# A minibinder on thiamine diphosphokinase, substitution by substitution

The surface this 79-residue minibinder covers on thiamine diphosphokinase from Bacillota is formed by two helical stretches and neighbouring loops. It combines a patch of leucine and methionine with acidic and basic side chains and exposed backbone. Nothing here was measured at the bench: every structure and every effect on binding is a computed prediction.

Target sequence: MKPAVLVTPLSQEIPHVDNADYIGVDAGCLQILEQGFPLAFGVGDFDSMDPKMLEKLKQRASLTIHPVQKNETDSELALRLCQEKGYSPLILTGGLHGRIDHTIANIRLLMYRYENLILWETSQKMYCLCQGKHTIQNQYKHISFFAIEDSIITLEGFLYPLHQYDLKPDDILTVSNSILNKQAQITIDRGKVLCIESNVR

Starting binder: SEERRRRLRRSLKRIKRIYELMVRYGEDPLELLERFGISPEELEEVREFLLSEGDFENLSILGEVRRAVREAEEERRRQ

Predicted structure:
């Protein structure tokens, strides 16, 4: 399936993702163009954009324009539209910047609504892992795991290994682990886990 | 202001030539910037100009050049 990179106005460096479409959320459309990526389409109310610039943008890309009073954020709408179009994974940039209540809302969308969502920023990314065996490449200084629900996990190839450990949602034991070599493996026998990879100290 | 616009349009012509040489012939964007005498400050001025004009076609071309330059700089740092 084709990835979608959703770029918000709060996005910083947009990640290069092979074979992805780049979707602008509001003024995020401008960031896509400015960073040299192809703009597939845009979503939002665009109420902060100069009307003359908006008309020129419409000539270049398809825009889905919504009034501000909708019961969905522009990011929520963009995620829903991209999922309906069959994109996977869904990558949202800028979703961890700004007001903390918006950040928590985005994290809850990741945890409970969009299992294929990745919140990706310049120095860190956040995603969910379901039951099964997962190989993780060593690309970030730190990696943390939080149980979304009661989980049983095994960590192999990490600085702090675990074997069939009962990870509860209130457990913070698995914060700031590290991958020792080229890659490591997490096995989830039961449950669902939030994974955070970060270079931020 | 009209004189500044003419200067920036000339800069844009050079940037579009860099884009063509980069894309069509695979030339190194860092060498191209030096050859055409374009500074990072000039690239930023052209970006602001294109944005203020709503010239999104050329803004996208400039964006591709800037991204290629950034990637080439990162590649040299790893060596």
């Amino acid at each position: 399936m084709k990835p979608a990179v959703l770029v918000t106005p709060l996005s910083q460096e947009i990640p290069h993702v092979d074979n992805a479409d780049y979707i602008g959320v509001d003024a995020g459309c401008l960031q896509i163009l400015e960073q040299g990526f192809p703009l597939a389409f845009g979503v939002g109310d665009f109420d902060s954009m100069d009307p003359k610039m908006l008309e020129k943008l419409k000539q270049r890309a398809s825009l889905t324009i919504h009034p501000v009073q909708k019961n969905e954020t522009d990011s929520e709408l963009a995620l829903r539209l991209c999922q309906e179009k069959g994109y996977s994974p869904l990558i949202l940039t800028g979703g961890l910047h700004g007001r903390i209540d918006h950040t928590i809302a985005n994290i809850r969308l990741l945890m409970y609504r969009y299992e294929n969502l990745i919140l990706w920023e310049t120095s860190q990314k956040m995603y969910c892992l379901c039951q099964g065996k997962h190989t993780i490449q060593n690309q970030y200084k730190h990696i943390s795991f939080f149980a979304i629900e009661d989980s049983i996990i095994t960590l192999e190839g990490f600085l702090y290994p675990l074997h069939q450990y009962d990870l509860k949602p209130d457990d913070i034991l698995t914060v700031s682990n590290s991958i020792l070599n080229k890659q490591a493996q997490i096995t989830i026998d039961r449950g669902k886990v939030l994974c955070i990879e970060s270079n931020v100290r | 202001s009209e004189e500044r616009r003419r200067r920036l349009r000339r800069s844009l012509k050079r940037i579009k030539r860099i884009y063509e040489l980069m894309v069509r012939y695979g030339e190194d964007p860092l060498e191209l910037l030096e050859r055409f005498g374009i500074s990072p400050e000039e690239l930023e001025e052209v970006r602001e100009f294109l944005l203020s004009e709503g010239d999104f076609e050329n803004l996208s071309i400039l964006g591709e050049v800037r991204r290629a330059v950034r990637e080439a700089e990162e590649e040299r740092r790893r060596q």

One target helix supplies Leu30, Leu33, Glu34 and Gln35, followed by a loop bearing Gly36 and Phe37. The other supplies Lys52, Met53, Lys56, Leu57 and Arg60, while Glu13 and His16 lie in a separate loop. The binder faces this surface with its third and fourth helices. Each step modifies the running best, initially the starting design, and is compared with it.

## Step 1: Leu59His + Gly63Ala

Both positions are in the binder's fourth helix. Leu59 rests against target Glu34, and Gly63 skims the target from Leu33 to Gly36. The pair is predicted to diminish binding severely, and no reliable bound arrangement emerges. A polar ring may suit the leucine's place poorly, or a methyl may crowd the close approach at glycine, but the two effects cannot be separated.

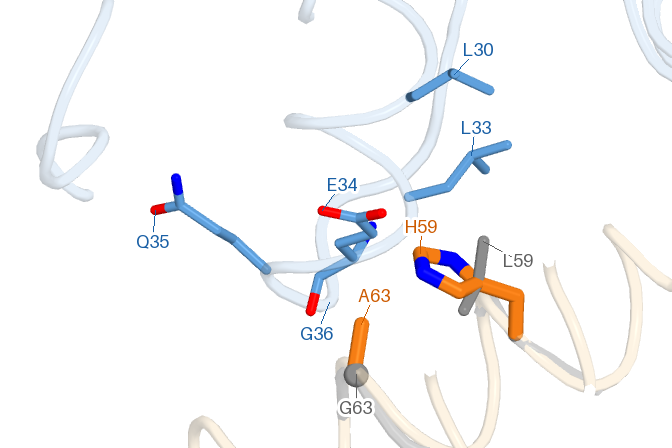
Leu59His + Gly63Ala overlaid on the earlier pose near target Leu30 and Leu33 to Gly36, with old side chains gray, new ones orange and target residues blue. Dashes in these pictures mark polar contacts in a single prediction; a bond that most other predictions lack is treated as absent in the text.

## Step 2: Arg67His

Binder Arg67, in the fourth helix, hydrogen-bonds to the backbone of target Gln35 and Gly36 and lies against Phe37. Predicted affinity falls sharply with histidine, and the binder can no longer be placed with confidence. Arginine is well suited to the carbonyls exposed where a helix ends, and histidine probably lacks the reach to replace it.

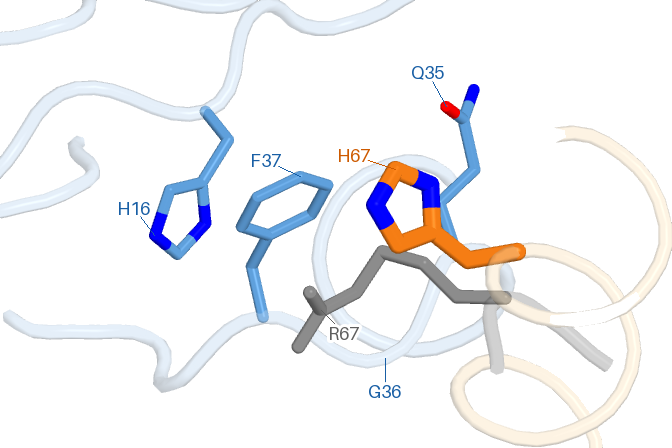
Arg67His beside target His16, Gln35, Gly36 and Phe37.

## Step 3: Arg47Phe

From the binder's third helix, Arg47 forms a salt bridge with target Glu34. Phenylalanine is predicted to be highly damaging. There is no dependable model of the complex to inspect, though a rigid, nonpolar ring would plausibly be an awkward neighbour for a carboxylate.

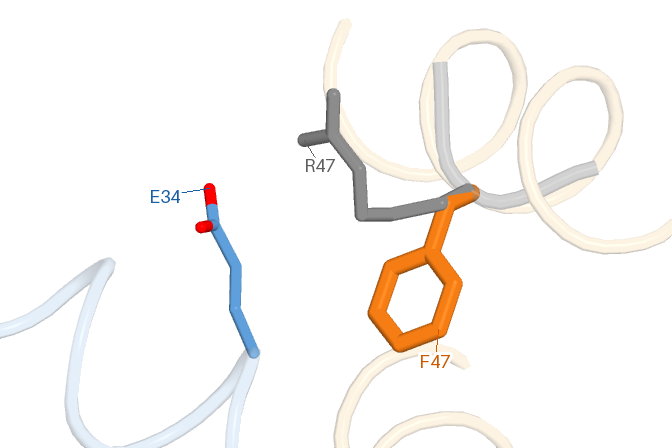
Arg47Phe next to target Glu34.

## Step 4: Gly54Ala

Gly54, in the loop between the binder's third and fourth helices, only grazes target Lys56. Alanine is predicted to boost binding, and the variant becomes the running best. Ala54 sits against target Met53 and Lys56, although the salt bridge from binder Glu57 to target Arg60 disappears. The methyl probably adds useful nonpolar contact, and it may also steady the loop.

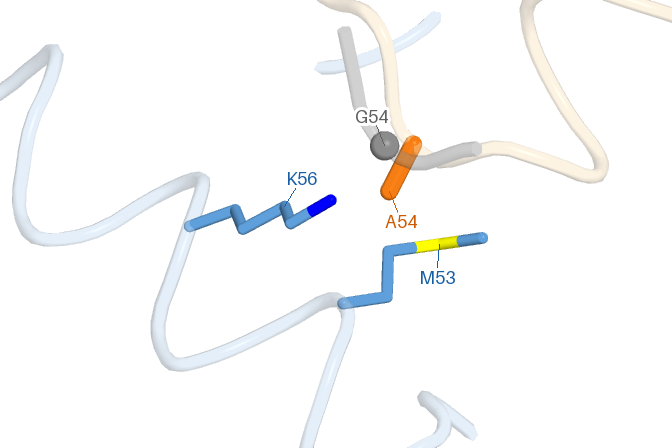
Gly54Ala with target Met53 and Lys56.

## Step 5: Arg67Gln

This substitution again replaces the binder arginine that engages the backbone of target Gln35 and Gly36 and the side chain of Phe37. It is predicted to destabilize the complex. Gln67 merely brushes those residues and target His16. An amide can donate hydrogen bonds, but this shorter, uncharged side chain seems unable to deliver them here.

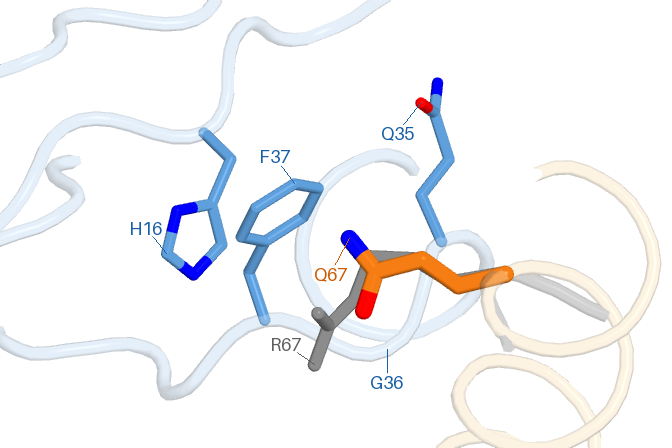
Arg67Gln among target His16, Gln35, Gly36 and Phe37.

## Step 6: Arg47Ala + Glu53Arg

In the binder's third helix, Arg47 pairs with target Glu34, and Glu53 makes a backbone hydrogen bond to target Lys56. The combination is predicted to be neutral, so the running best stands.

Ala47 has no lasting contact with the target, while Arg53 keeps the backbone bond, as expected of a main-chain interaction. Binder Leu51 now meets target Leu30, and binder Arg67 loses its bond to target Gln35. The salt bridge is thus dispensable in this combination, perhaps because the new leucine contact or the charge reversal compensates.

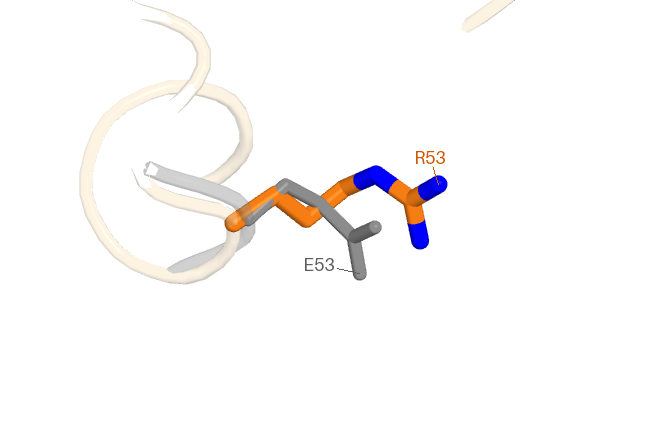
Glu53Arg, with no target residue near enough to be drawn.

## Step 7: Arg47His

Here the binder's salt-bridge partner for target Glu34 is replaced on its own. The substitution is predicted to be deleterious. His47 still touches Glu34 but forms no ion pair, and an unfavorable approach of binder Glu74 to target Glu13 also disappears. Given the result with alanine, the difficulty may be a ring that takes up space beside the carboxylate without balancing its charge.

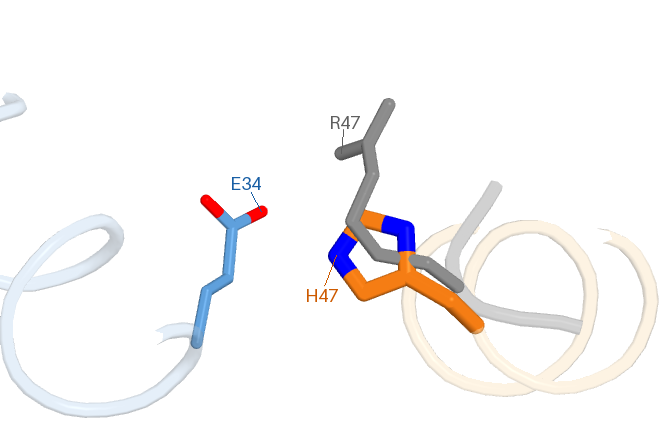
Arg47His alongside target Glu34.

## Step 8: Ser52Glu + Ser60Ala

Binder Ser52, in the third helix, has no persistent target contact. Ser60, in the fourth, hydrogen-bonded to target Arg60 at the outset, but in the running best only lightly touches that residue, Leu33 and Gly36. Together the substitutions are predicted to destabilize the complex strongly. Glu52 remains out of contact and Ala60 keeps the same glancing approach, so the contacts do not account for the loss.

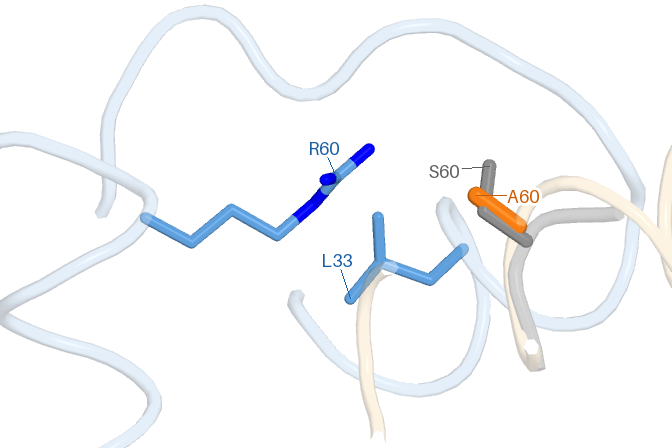
Ser60Ala near target Leu33 and Arg60.

## Step 9: Arg67Ser

Serine takes the place of the binder arginine that spans target Gln35, Gly36 and Phe37. A steep drop in affinity is predicted. Ser67 retains only a faint contact with target Gln35. As with histidine and glutamine, the likely explanation is that the site needs arginine's combination of length and charged hydrogen-bond donors.

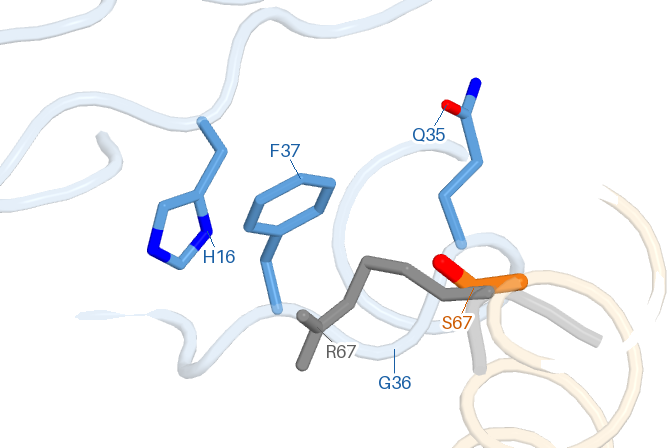
Arg67Ser with target His16, Gln35, Gly36 and Phe37.

## Step 10: Leu59Trp

Binder Leu59, which leans on target Glu34, is now changed alone. Tryptophan is predicted to be very damaging, leaving the binder without a well-defined position on the target. The space probably accommodates a medium aliphatic side chain better than a ring, which would also fit the earlier variant containing histidine.

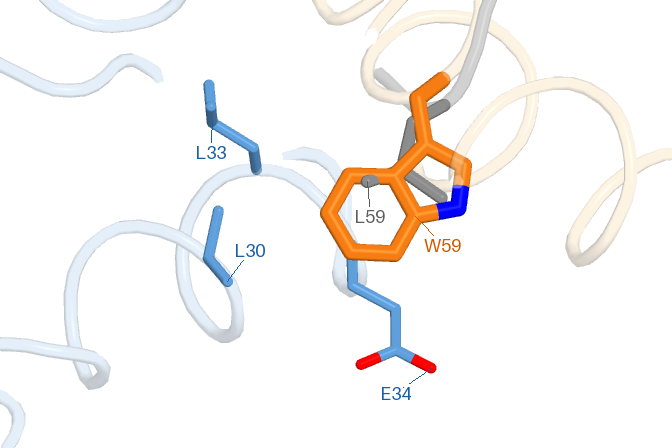
Leu59Trp near target Leu30, Leu33 and Glu34.

## Step 11: Glu41Arg

Glu41 lies in the binder's third helix and makes no regular contact with the target. The charge reversal is predicted to be tolerated, with no clear gain, and is not carried forward. Arg41 also stays away from the interface, which presumably explains why its charge matters so little.

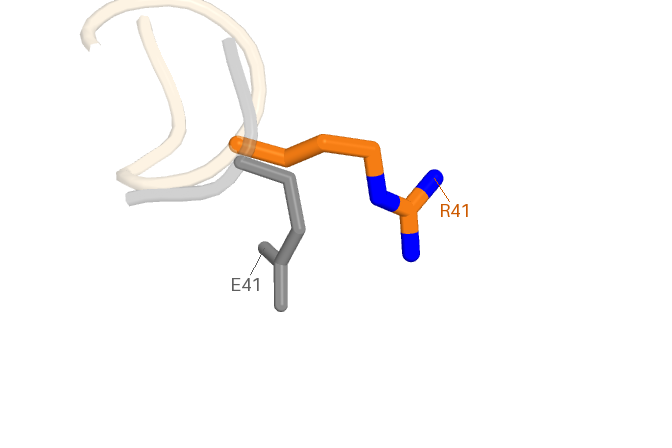
Glu41Arg, with no target residue within drawing range.

## Step 12: Arg47Glu + Glu64Gln

Binder Arg47 bridges to target Glu34, while Glu64, in the fourth helix, lies over target Gly36. Predicted affinity falls with this pair. Glu47 brings negative charge close to target Glu34, Gln64 preserves the contact with Gly36, and binder Glu74 no longer approaches target Glu13. Repulsion at position 47 is the natural suspect, although this step does not isolate it.

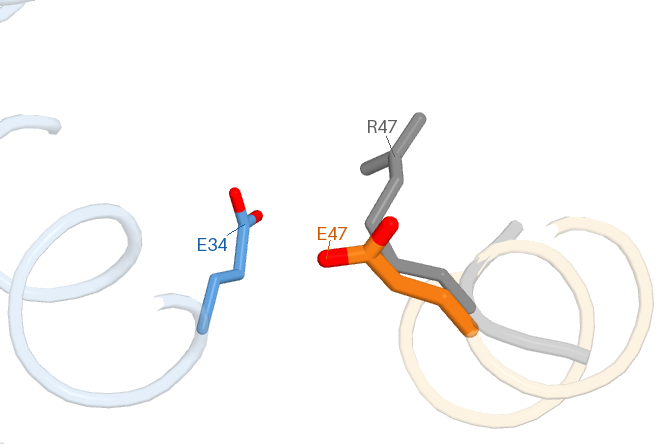
Arg47Glu facing target Glu34.

## Step 13: Phe56Pro + Arg70Lys

Binder Phe56, at the start of the fourth helix, nestles among target Leu30, Leu33, Met53, Lys56 and Leu57. Farther along, Arg70 forms a salt bridge with target Glu13. The pair is predicted to boost binding substantially and becomes the running best, with Ala54 retained.

Pro56 gives up the leucines and rests against target Met53, Lys56 and Arg60, while Lys70 keeps the bridge to Glu13. Binder Ala54 gains contact with target Lys52 and takes over from binder Glu53 in making a backbone hydrogen bond to target Lys56. Binder Ser60 settles against target Leu33.

Proline often suits the first turn of a helix, and its compact ring may let the adjoining loop seat more closely. That remains an inference, since neither substitution is tried alone.

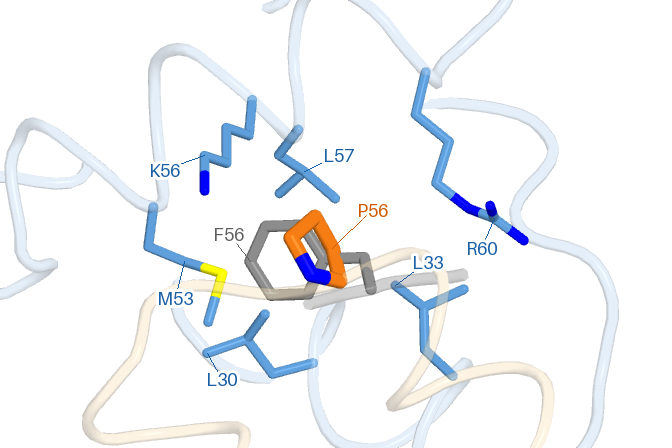
Phe56Pro amid target Leu30, Leu33, Met53, Lys56, Leu57 and Arg60.

## Step 14: Gly63Leu

Binder Gly63 passes just above target Leu33, Glu34, Gln35 and Gly36. Leucine is predicted to be strongly deleterious, and no convincing docked structure results. The fourth helix probably runs too close to the target here to admit a side chain, a reading consistent with the earlier variant containing alanine.

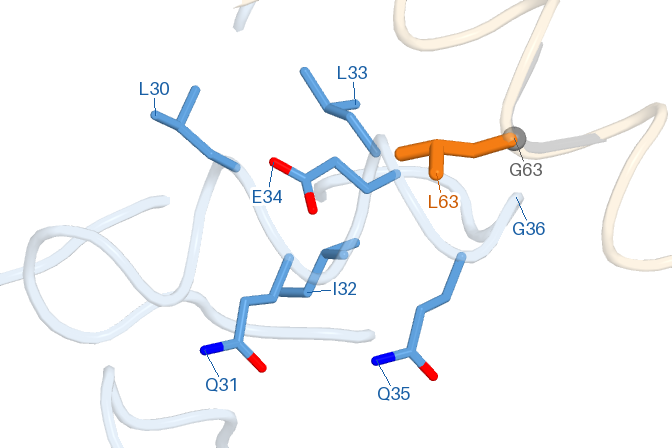
Gly63Leu superimposed on the earlier pose, beside target Leu30 through Gly36.

## Step 15: Ser60Ala + Glu64Gln

In the running best, binder Ser60 contacts target Leu33, and binder Glu64 contacts target Gly36. The pair is predicted to leave binding essentially unchanged and is not kept. Ala60 and Gln64 maintain the same contacts, suggesting that neither the hydroxyl nor the negative charge is needed. This points toward Ser52Glu in step 8 and Arg47Glu in step 12 as the costly substitutions, though the binder has changed since then.

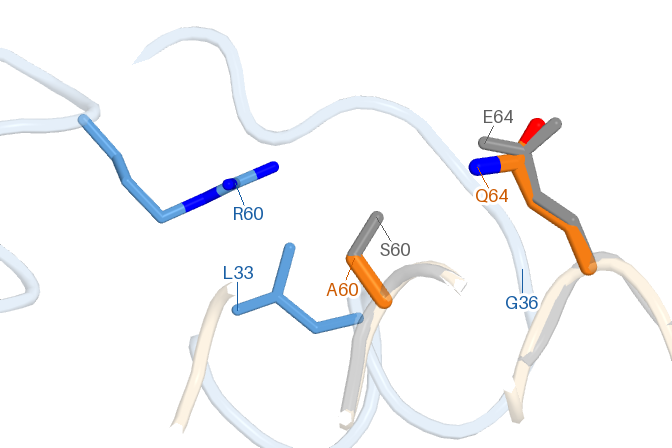
Ser60Ala + Glu64Gln with target Leu33, Gly36 and Arg60.

## The resulting design

The overall best comes from step 13 and carries Gly54Ala + Phe56Pro + Arg70Lys. It is predicted to bind much better than the starting design, with a confidently modelled interface.

Final binder: SEERRRRLRRSLKRIKRIYELMVRYGEDPLELLERFGISPEELEEVREFLLSEADPENLSILGEVRRAVKEAEEERRRQ

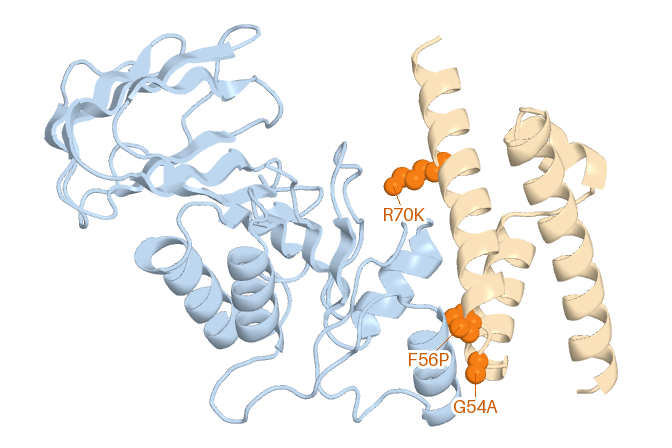
The whole final complex, with the target pale blue, the binder pale orange and side chains that differ from the start as orange spheres.

## What this target wants from a binder

The predictions favor a fourth helix lying close against target Leu33 to Gly36, with glycine at binder position 63, leucine at 59 and arginine at 67 to reach the Gly36 backbone and Phe37. Near target Lys52, Met53 and Lys56, they favor compact nonpolar residues: alanine at binder position 54 and proline at 56, the latter assessed only together with Lys70.

Positive side chains suit the target's acids, with binder Arg47 opposite Glu34 and binder Lys70 opposite Glu13, although alanine at 47 is tolerated alongside Glu53Arg. There is latitude at binder position 41, and for alanine at 60 with glutamine at 64.

The models argue against rings at binder positions 47 and 59, added bulk at 63 and shorter side chains at 67. Less certainly, they also disfavor glutamate at 47 or 52.